# Tuning a minibinder against a Clp R domain

The starting design was an 86-residue minibinder with four helices, set against a Clp R domain-containing protein from the Cyanobacteriota/Melainabacteria group. Every structure and outcome here is a computer prediction, untested in the lab.

Target sequence: MFERIRSLIELKAGIFDCFTTESLEVIAIAESEARSLRHCFIGTEHILLGLIAEREGMAGQVLTAHGVELGKARLEVARLRGASKARIPTELPFTPSAKRLLEEALKQSKSSGLSYVCTEHLLLALITPERGASVKVLRDLGISLDNLTADLKTGS

Starting binder: SDSEDSALESLYESMSPDDRRELESLMRQLERVENEGDDPEEYYKLDKIEDAIFKLIKRNIERYRAESDDEELNDIFARLLRKLDQ

The predicted pose of the binder on its target:
Amino acid sequence: MFERIRSLIELKAGIFDCFTTESLEVIAIAESEARSLRHCFIGTEHILLGLIAEREGMAGQVLTAHGVELGKARLEVARLRGASKARIPTELPFTPSAKRLLEEALKQSKSSGLSYVCTEHLLLALITPERGASVKVLRDLGISLDNLTADLKTGS
Amino acid sequence: SDSEDSALESLYESMSPDDRRELESLMRQLERVENEGDDPEEYYKLDKIEDAIFKLIKRNIERYRAESDDEELNDIFARLLRKLDQ
Repeated sequence: MFERIRSLIELKAGIFDCFTTESLEVIAIAESEARSLRHCFIGTEHILLGLIAEREGMAGQVLTAHGVELGKARLEVARLRGASKARIPTELPFTPSAKRLLEEALKQSKSSGLSYVCTEHLLLALITPERGASVKVLRDLGISLDNLTADLKTGS
Repeated sequence: SDSEDSALESLYESMSPDDRRELESLMRQLERVENEGDDPEEYYKLDKIEDAIFKLIKRNIERYRAESDDEELNDIFARLLRKLDQ
């Protein structure tokens, strides 16, 4: 309970101060993709699109090397949820799964002895859960999560 | 941090029975919304539940600091309050 309450407080206080420029760009792209799809939230599927589109960080390079294409990924994300007919909020909330992803990415960074959340920490956090919208997208694209994990851990 | 987790546990032990029950109920509501996955109606409830948790924690920190001389805990609580006020 208390570790979770602390994590909620950290997210409120601005976890993004710990993000690299590339990781911030991933989040900005994720919001833009969610708005373009007329989704009222930022989910793990949108963060995945951000990781694919941001190409200077390690995550984008690994995803590209594994054959992940932004256009195909975007189509799979659109299939998960149709456009909202409601007014799109000025600020999009993160889904519960997306919040857990951000928390796990910070834990991954600290476990590596780093003071910043890099794009590889976001990708590792994204593929660690058993299920989720982002994992479903990658599997539907035929991507091996085991192979991605291996490349991220070896630093290739 | 471990020190902040321990401080929040100490705060919980100092809370009234009613406030403890309220916090536990809010944490169960939060978990339920998180476990319902992609239900868009539940996403709009997250901010409300979280705000209720933060208000409850803030109120109890303020009460604890008014009644306690524990400098170490009060320093940790001051840092938590700054985060809550952002």

The binder covered two neighboring areas. Its Leu8, Tyr12, Leu23, Met27, Leu30, Phe54, Leu80 and Leu84 gathered around the target's N-terminal helix, where Phe2, Ile5, Leu8 and Ile9 offered a hydrophobic surface. Further along, binder Tyr43 and Leu46 rested on target Pro96. Salt bridges joined binder Asp5 to target Arg6, binder Glu34 to Arg4 and Arg100, and binder Glu50 to Lys99.

Each design was made from the best one so far, called the working design, and compared with it.

## Y12F

Y12F, in the binder's first helix, ranked about level with the start and was not kept. Phenylalanine lay against target Met1 and Phe2 just as tyrosine had, suggesting that the hydroxyl added little.

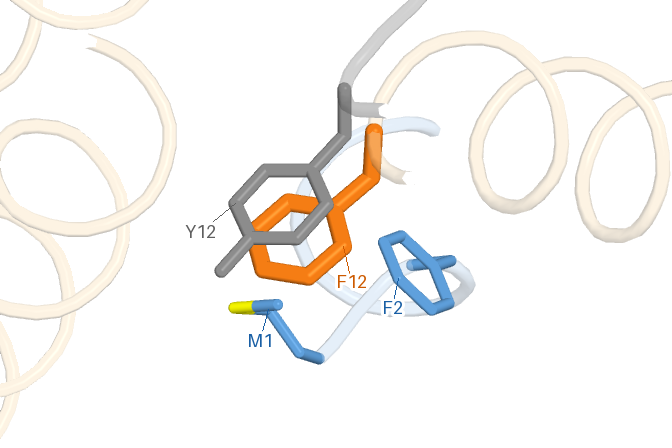
Y12F beside target Met1 and Phe2, with the old side chain in gray, the new one in orange and target residues in blue. Only one of the repeated predictions is pictured each time, with dashes for its possible hydrogen bonds; the discussion ignores those that don't recur across predictions.

## K83M

The predicted effect of K83M, in the fourth helix, was neutral, so lysine stayed. Methionine kept the contacts with target Ile9 and Ala13 and also reached Glu10, while backbone hydrogen bonds to target Arg6 and Arg81 disappeared elsewhere. Lysine's long hydrocarbon stem may already have supplied enough packing.

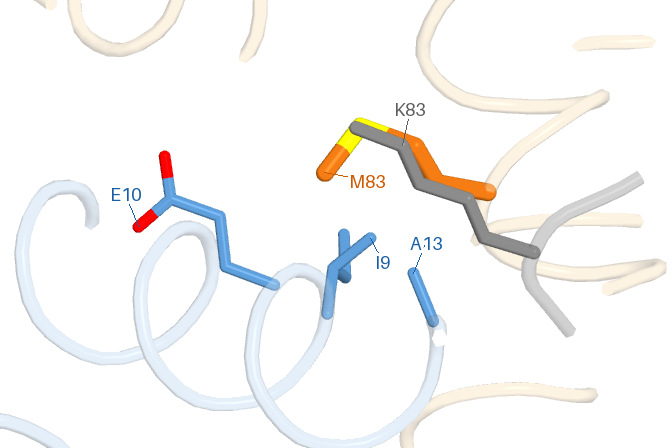
K83M with target Ile9, Glu10 and Ala13.

## Y43A

Y43A, in the third helix, ranked higher and became the working design. Tyrosine had leaned on target Phe41, Thr95 and Pro96, whereas alanine sat against Pro93 and Thr95. In the nearby binder loop, Gly37 gained backbone hydrogen bonding with target Ser97, and Asp38 bonded to the backbone of target Ala133, although binder Glu34 slipped off Pro96.

Removing the large ring may have let the loop settle against the target. A side chain can touch plenty of surface and still be in the way.

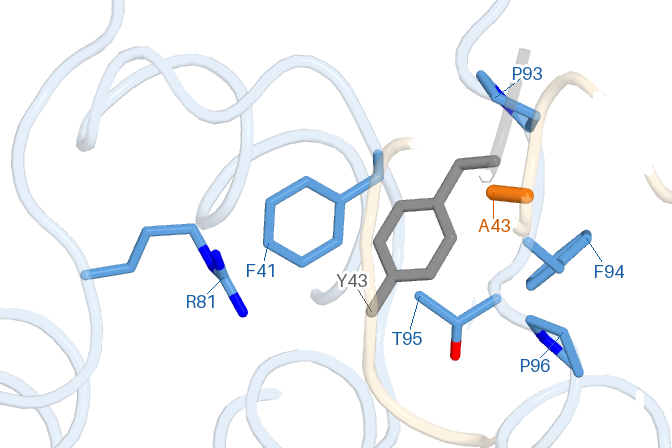
Y43A among target Phe41, Arg81 and Pro93 through Pro96.

## D5P + Y12F

By the model, D5P + Y12F left the binder about as likely to bind, and neither first-helix mutation was adopted. Proline gave up aspartate's salt bridge to target Arg6 but still touched Glu3 and Arg6, and added Phe2. Phe12 kept tyrosine's partners.

Elsewhere, binder Asp38 replaced Gly37 in bonding to target Ser97 and let go of Ala133, while binder Asp39 paired with target Arg81. These gains and losses may have balanced.

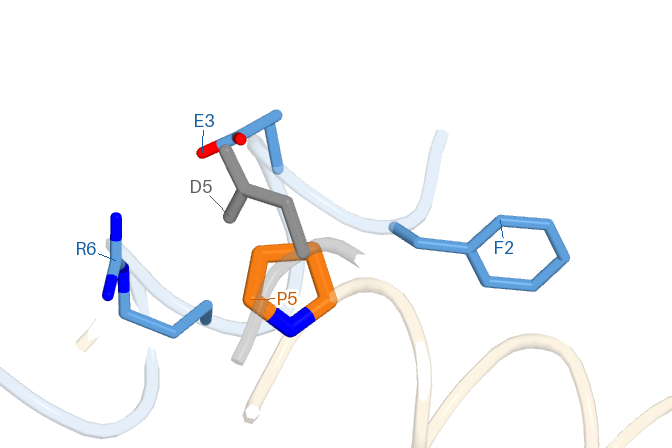
D5P next to target Phe2, Glu3 and Arg6.

## L8M

L8M made no real difference to the ranking and was set aside. In the first helix, leucine had touched target Phe2, Ile5 and Arg6, and methionine held only the first two. The binder loop again traded Gly37 for Asp38 at target Ser97. A flexible hydrophobic side chain seemed an adequate substitute on this greasy patch.

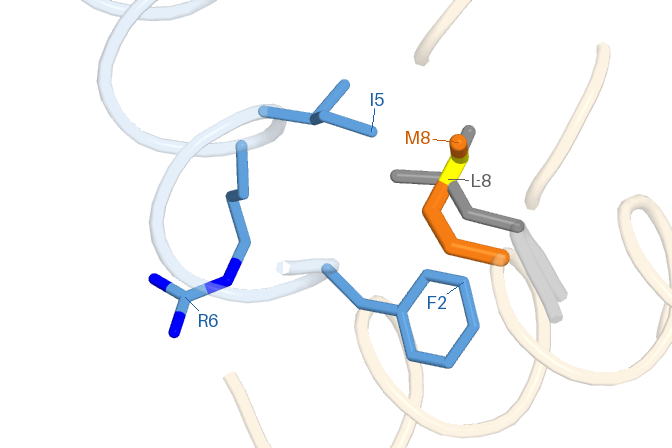
L8M facing target Phe2, Ile5 and Arg6.

## L30I

With L30I, in the second helix, the predicted effect was negligible, and leucine remained. It had rested on target Leu8, while isoleucine only grazed Leu8 and Arg4. The binder loop also shifted its hold from Gly37 to Asp38. Close packing at position 30 appeared to matter little.

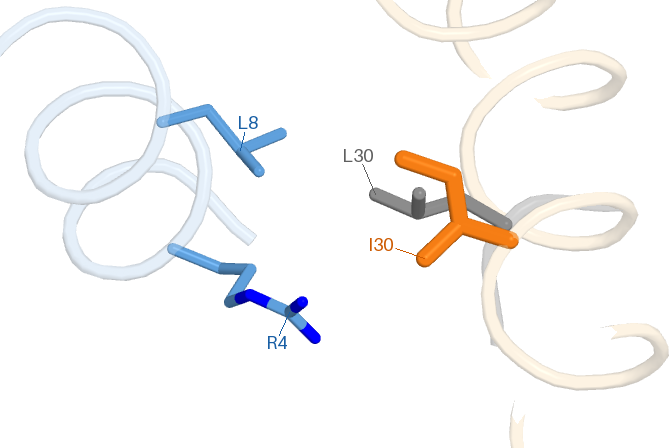
L30I near target Arg4 and Leu8.

## L46Q

L46Q ranked alongside the working design and was not carried forward. This third-helix leucine touched target Pro96 and Lys99, and glutamine retained only Pro96. The site evidently tolerated a polar group, perhaps because glutamine's methylenes could still meet the proline ring.

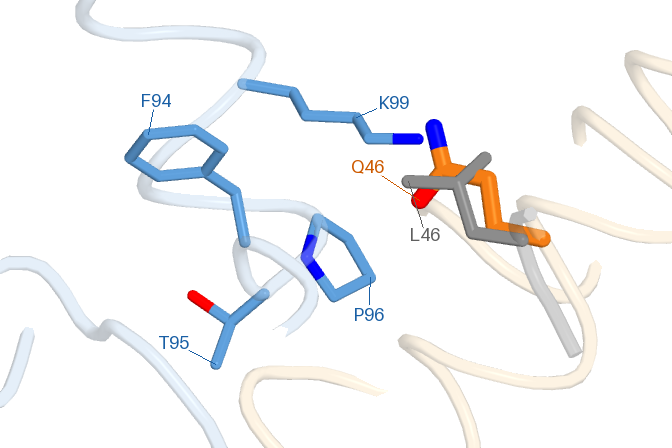
L46Q with target Phe94, Thr95, Pro96 and Lys99.

## L30Q

The model found L30Q neither more nor less likely to bind, so it was dropped. Glutamine touched target Leu8 as leucine had, though binder Gly37 lost its hydrogen bonding to target Ser97. Together with L30I, this suggested that position 30 was permissive about both shape and polarity.

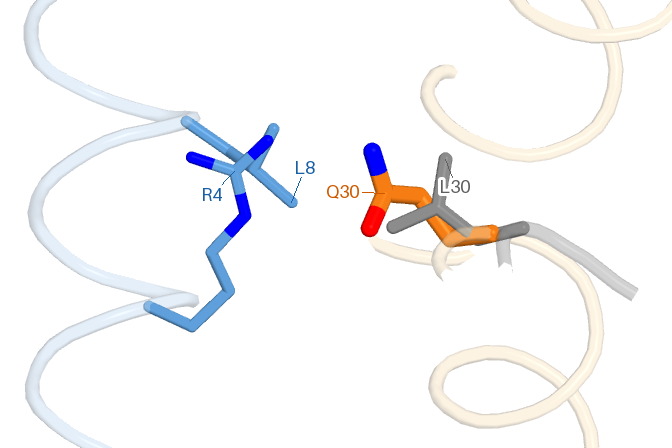
L30Q beside target Arg4 and Leu8.

## E31R

E31R reversed a charge on the second helix with no appreciable predicted effect, and glutamate was retained. Neither side chain made lasting contact with the target, which may explain the indifference. Elsewhere, binder Lys83 reached target Glu10, and binder Asp38 lost its backbone hydrogen bond to Arg81.

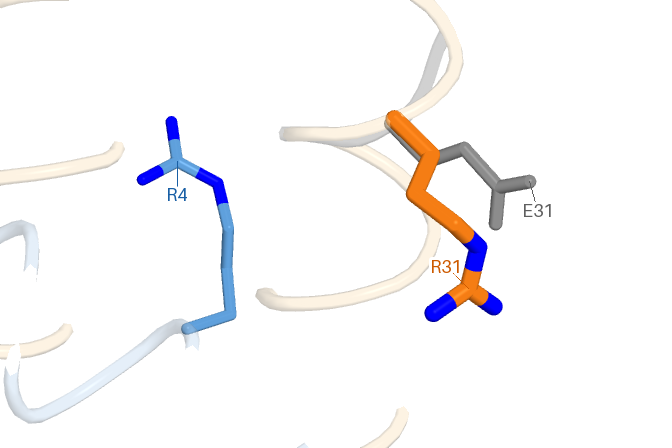
E31R and target Arg4.

## Q86H

Q86H, at the binder's C-terminus, left the ranking essentially unchanged and was not kept. Histidine rested on target Ala13 just as glutamine had. A lone methyl group probably offered little to distinguish the two.

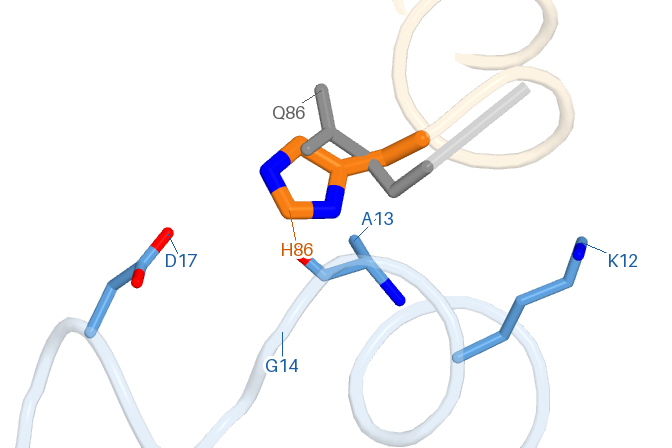
Q86H near target Lys12, Ala13, Gly14 and Asp17.

## N35R

The predicted effect of N35R, in the second helix, was positive, and it joined Y43A in the working design. Neither asparagine nor arginine held a steady contact with the target. Binder Lys83 gained packing against target Glu10, but that had also happened with E31R, to no benefit. The contacts did not explain this result.

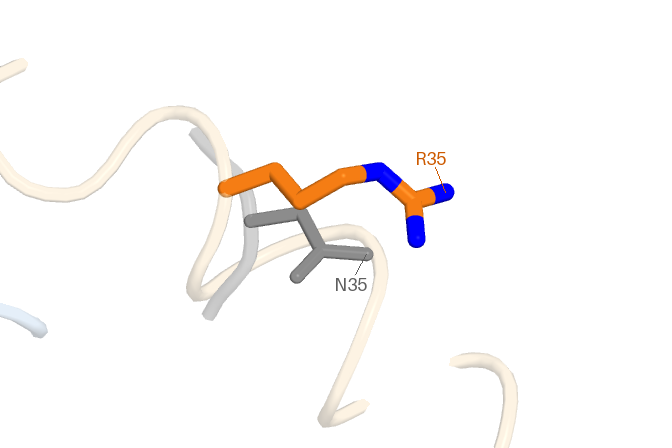
N35R, with no target residue close enough to be drawn.

## P40A + L46I

P40A + L46I made the binder more likely to bind, by the model, and both third-helix mutations were carried forward. Proline had pressed against target Phe41 and Arg81, while alanine merely brushed Cys40, Phe41 and Pro93. Isoleucine kept leucine's contact with target Pro96 but lost Lys99.

In the binder loop, Asp38 took over from Gly37 in hydrogen bonding to target Thr95 and Ser97, and nearby binder Val33 left Pro96. The pair may have helped this region seat itself, though similar loop shifts had accompanied neutral designs. Neither mutation was tried alone, so the credit could not be divided.

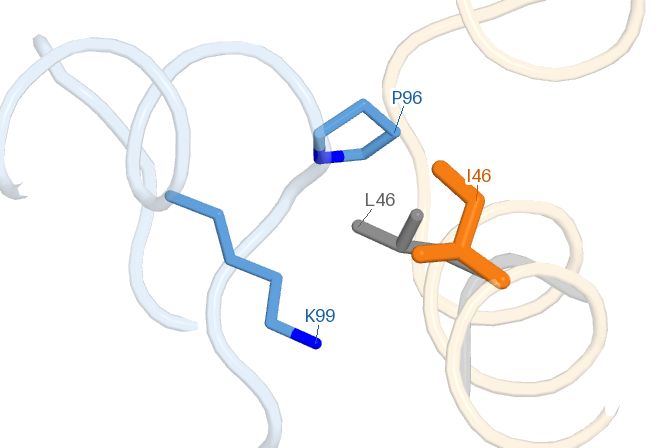
L46I against target Pro96 and Lys99.

## Y12L

Y12L ranked about the same as the working design, which kept its tyrosine. Leucine exchanged target Met1 for Ile5 while staying on Phe2. Binder Asp5, Leu8 and Leu23 gained packing along the target's N-terminus, while binder Ser1 and Glu4 left Arg6, and Glu4 moved away from the like-charged target Glu10. All the side chains tried at position 12 touched Phe2, and an aromatic ring seemed optional.

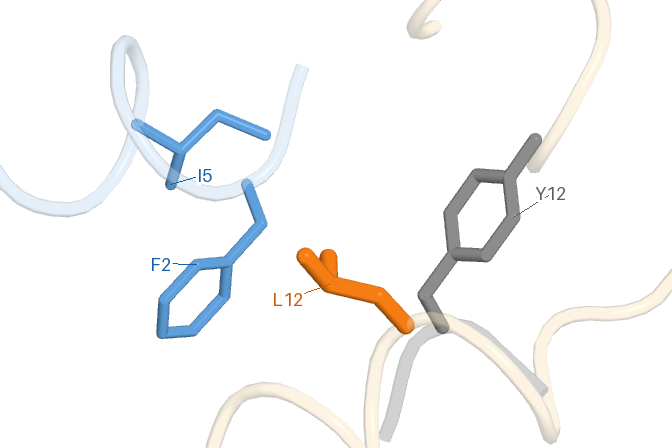
Y12L with target Phe2 and Ile5, the old binder overlaid on the new pose.

## L8F

For L8F, the predicted effect was again neutral, and leucine stayed. Phenylalanine added target Ile9 to leucine's partners Phe2, Ile5 and Arg6. Binder Leu23 reached target Met1, but binder Asp5 lost packing on Glu3 and Arg6, and Ser1 lost its hydrogen bond to Arg6. The ring may have won surface at its neighbors' expense.

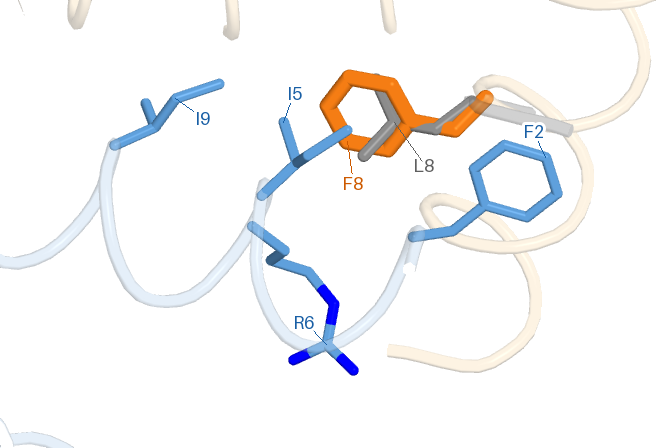
L8F among target Phe2, Ile5, Arg6 and Ile9.

## E9Q

E9Q, in the first helix, did not noticeably move the ranking and was left out. Both side chains lay against target Phe2, a contact that probably had no need of the charge. Binder Asp38 regained a backbone hydrogen bond to target Arg81 without evident benefit.

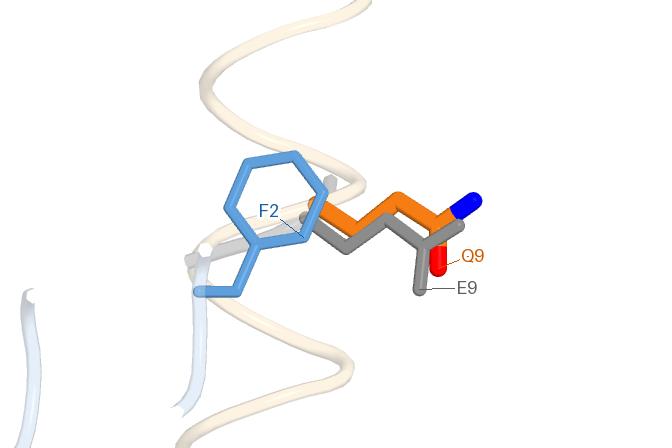
E9Q beside target Phe2.

## E50I

E50I, in the third helix, ranked higher and entered the working design. Glutamate had touched target Leu8 and formed a salt bridge with Lys99, whereas isoleucine packed against both. Binder Ile46 also regained Lys99, and binder Ala40 settled onto target Cys40.

Isoleucine plausibly suited the surface formed by Leu8 and the lysine's hydrocarbon stem, where a carboxylate would be costly to shield from water. The lysine still had a charged partner in this design, binder Asp47.

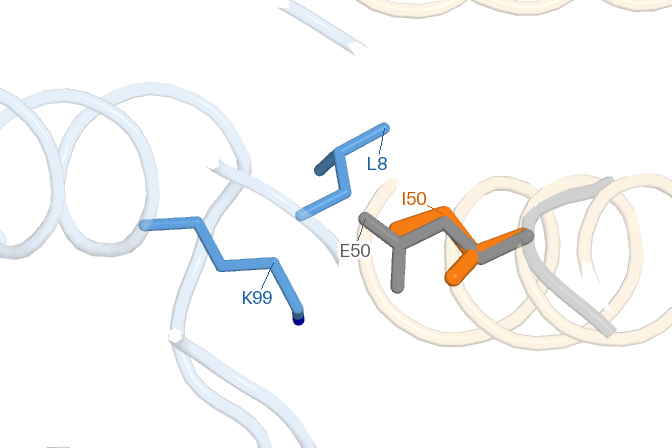
E50I with target Leu8 and Lys99.

## The final design

The best design overall carried N35R + P40A + Y43A + L46I + E50I. It ranked far higher than the start, and its interface was predicted with confidence.

Final binder: SDSEDSALESLYESMSPDDRRELESLMRQLERVEREGDDAEEAYKIDKIIDAIFKLIKRNIERYRAESDDEELNDIFARLLRKLDQ

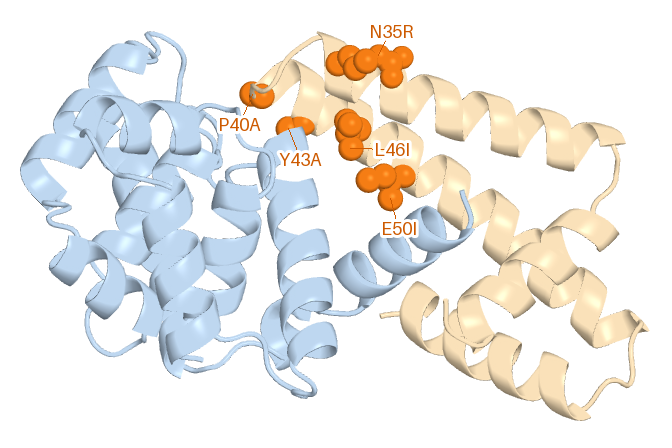
The final complex, with the target in pale blue, the binder in pale orange and the side chains that differ from the start as orange spheres.

## What this target wants

The predictions favored hydrophobic cover for the target's Phe2, Ile5, Leu8 and Ile9. Binder Leu8, Tyr12, Leu23, Met27, Phe54, Leu80 and Leu84 supplied it, though only the first two were varied. Those accepted other hydrophobic side chains without gain, and positions 9, 30, 31, 83 and 86 were similarly indifferent to the changes tried.

The gains clustered in and near the third helix. The model preferred a small residue at binder position 43, by target Pro93, and a hydrophobic one at 50, against target Leu8 and Lys99. It also favored Ala40 and Ile46 as a pair, and Arg35 for unclear reasons. Polar groups completed the predicted interface: binder Asp38 bonded to target Thr95 and Ser97, the binder's acidic Asp5, Glu34, Asp39 and Asp47 met target Arg6, Arg4, Arg81 and Lys99 respectively, and binder Lys83 paired with target Glu10.

The choices to avoid, on these predictions, were a bulky tyrosine at binder position 43 and a glutamate at 50, even though both appeared to make useful contacts.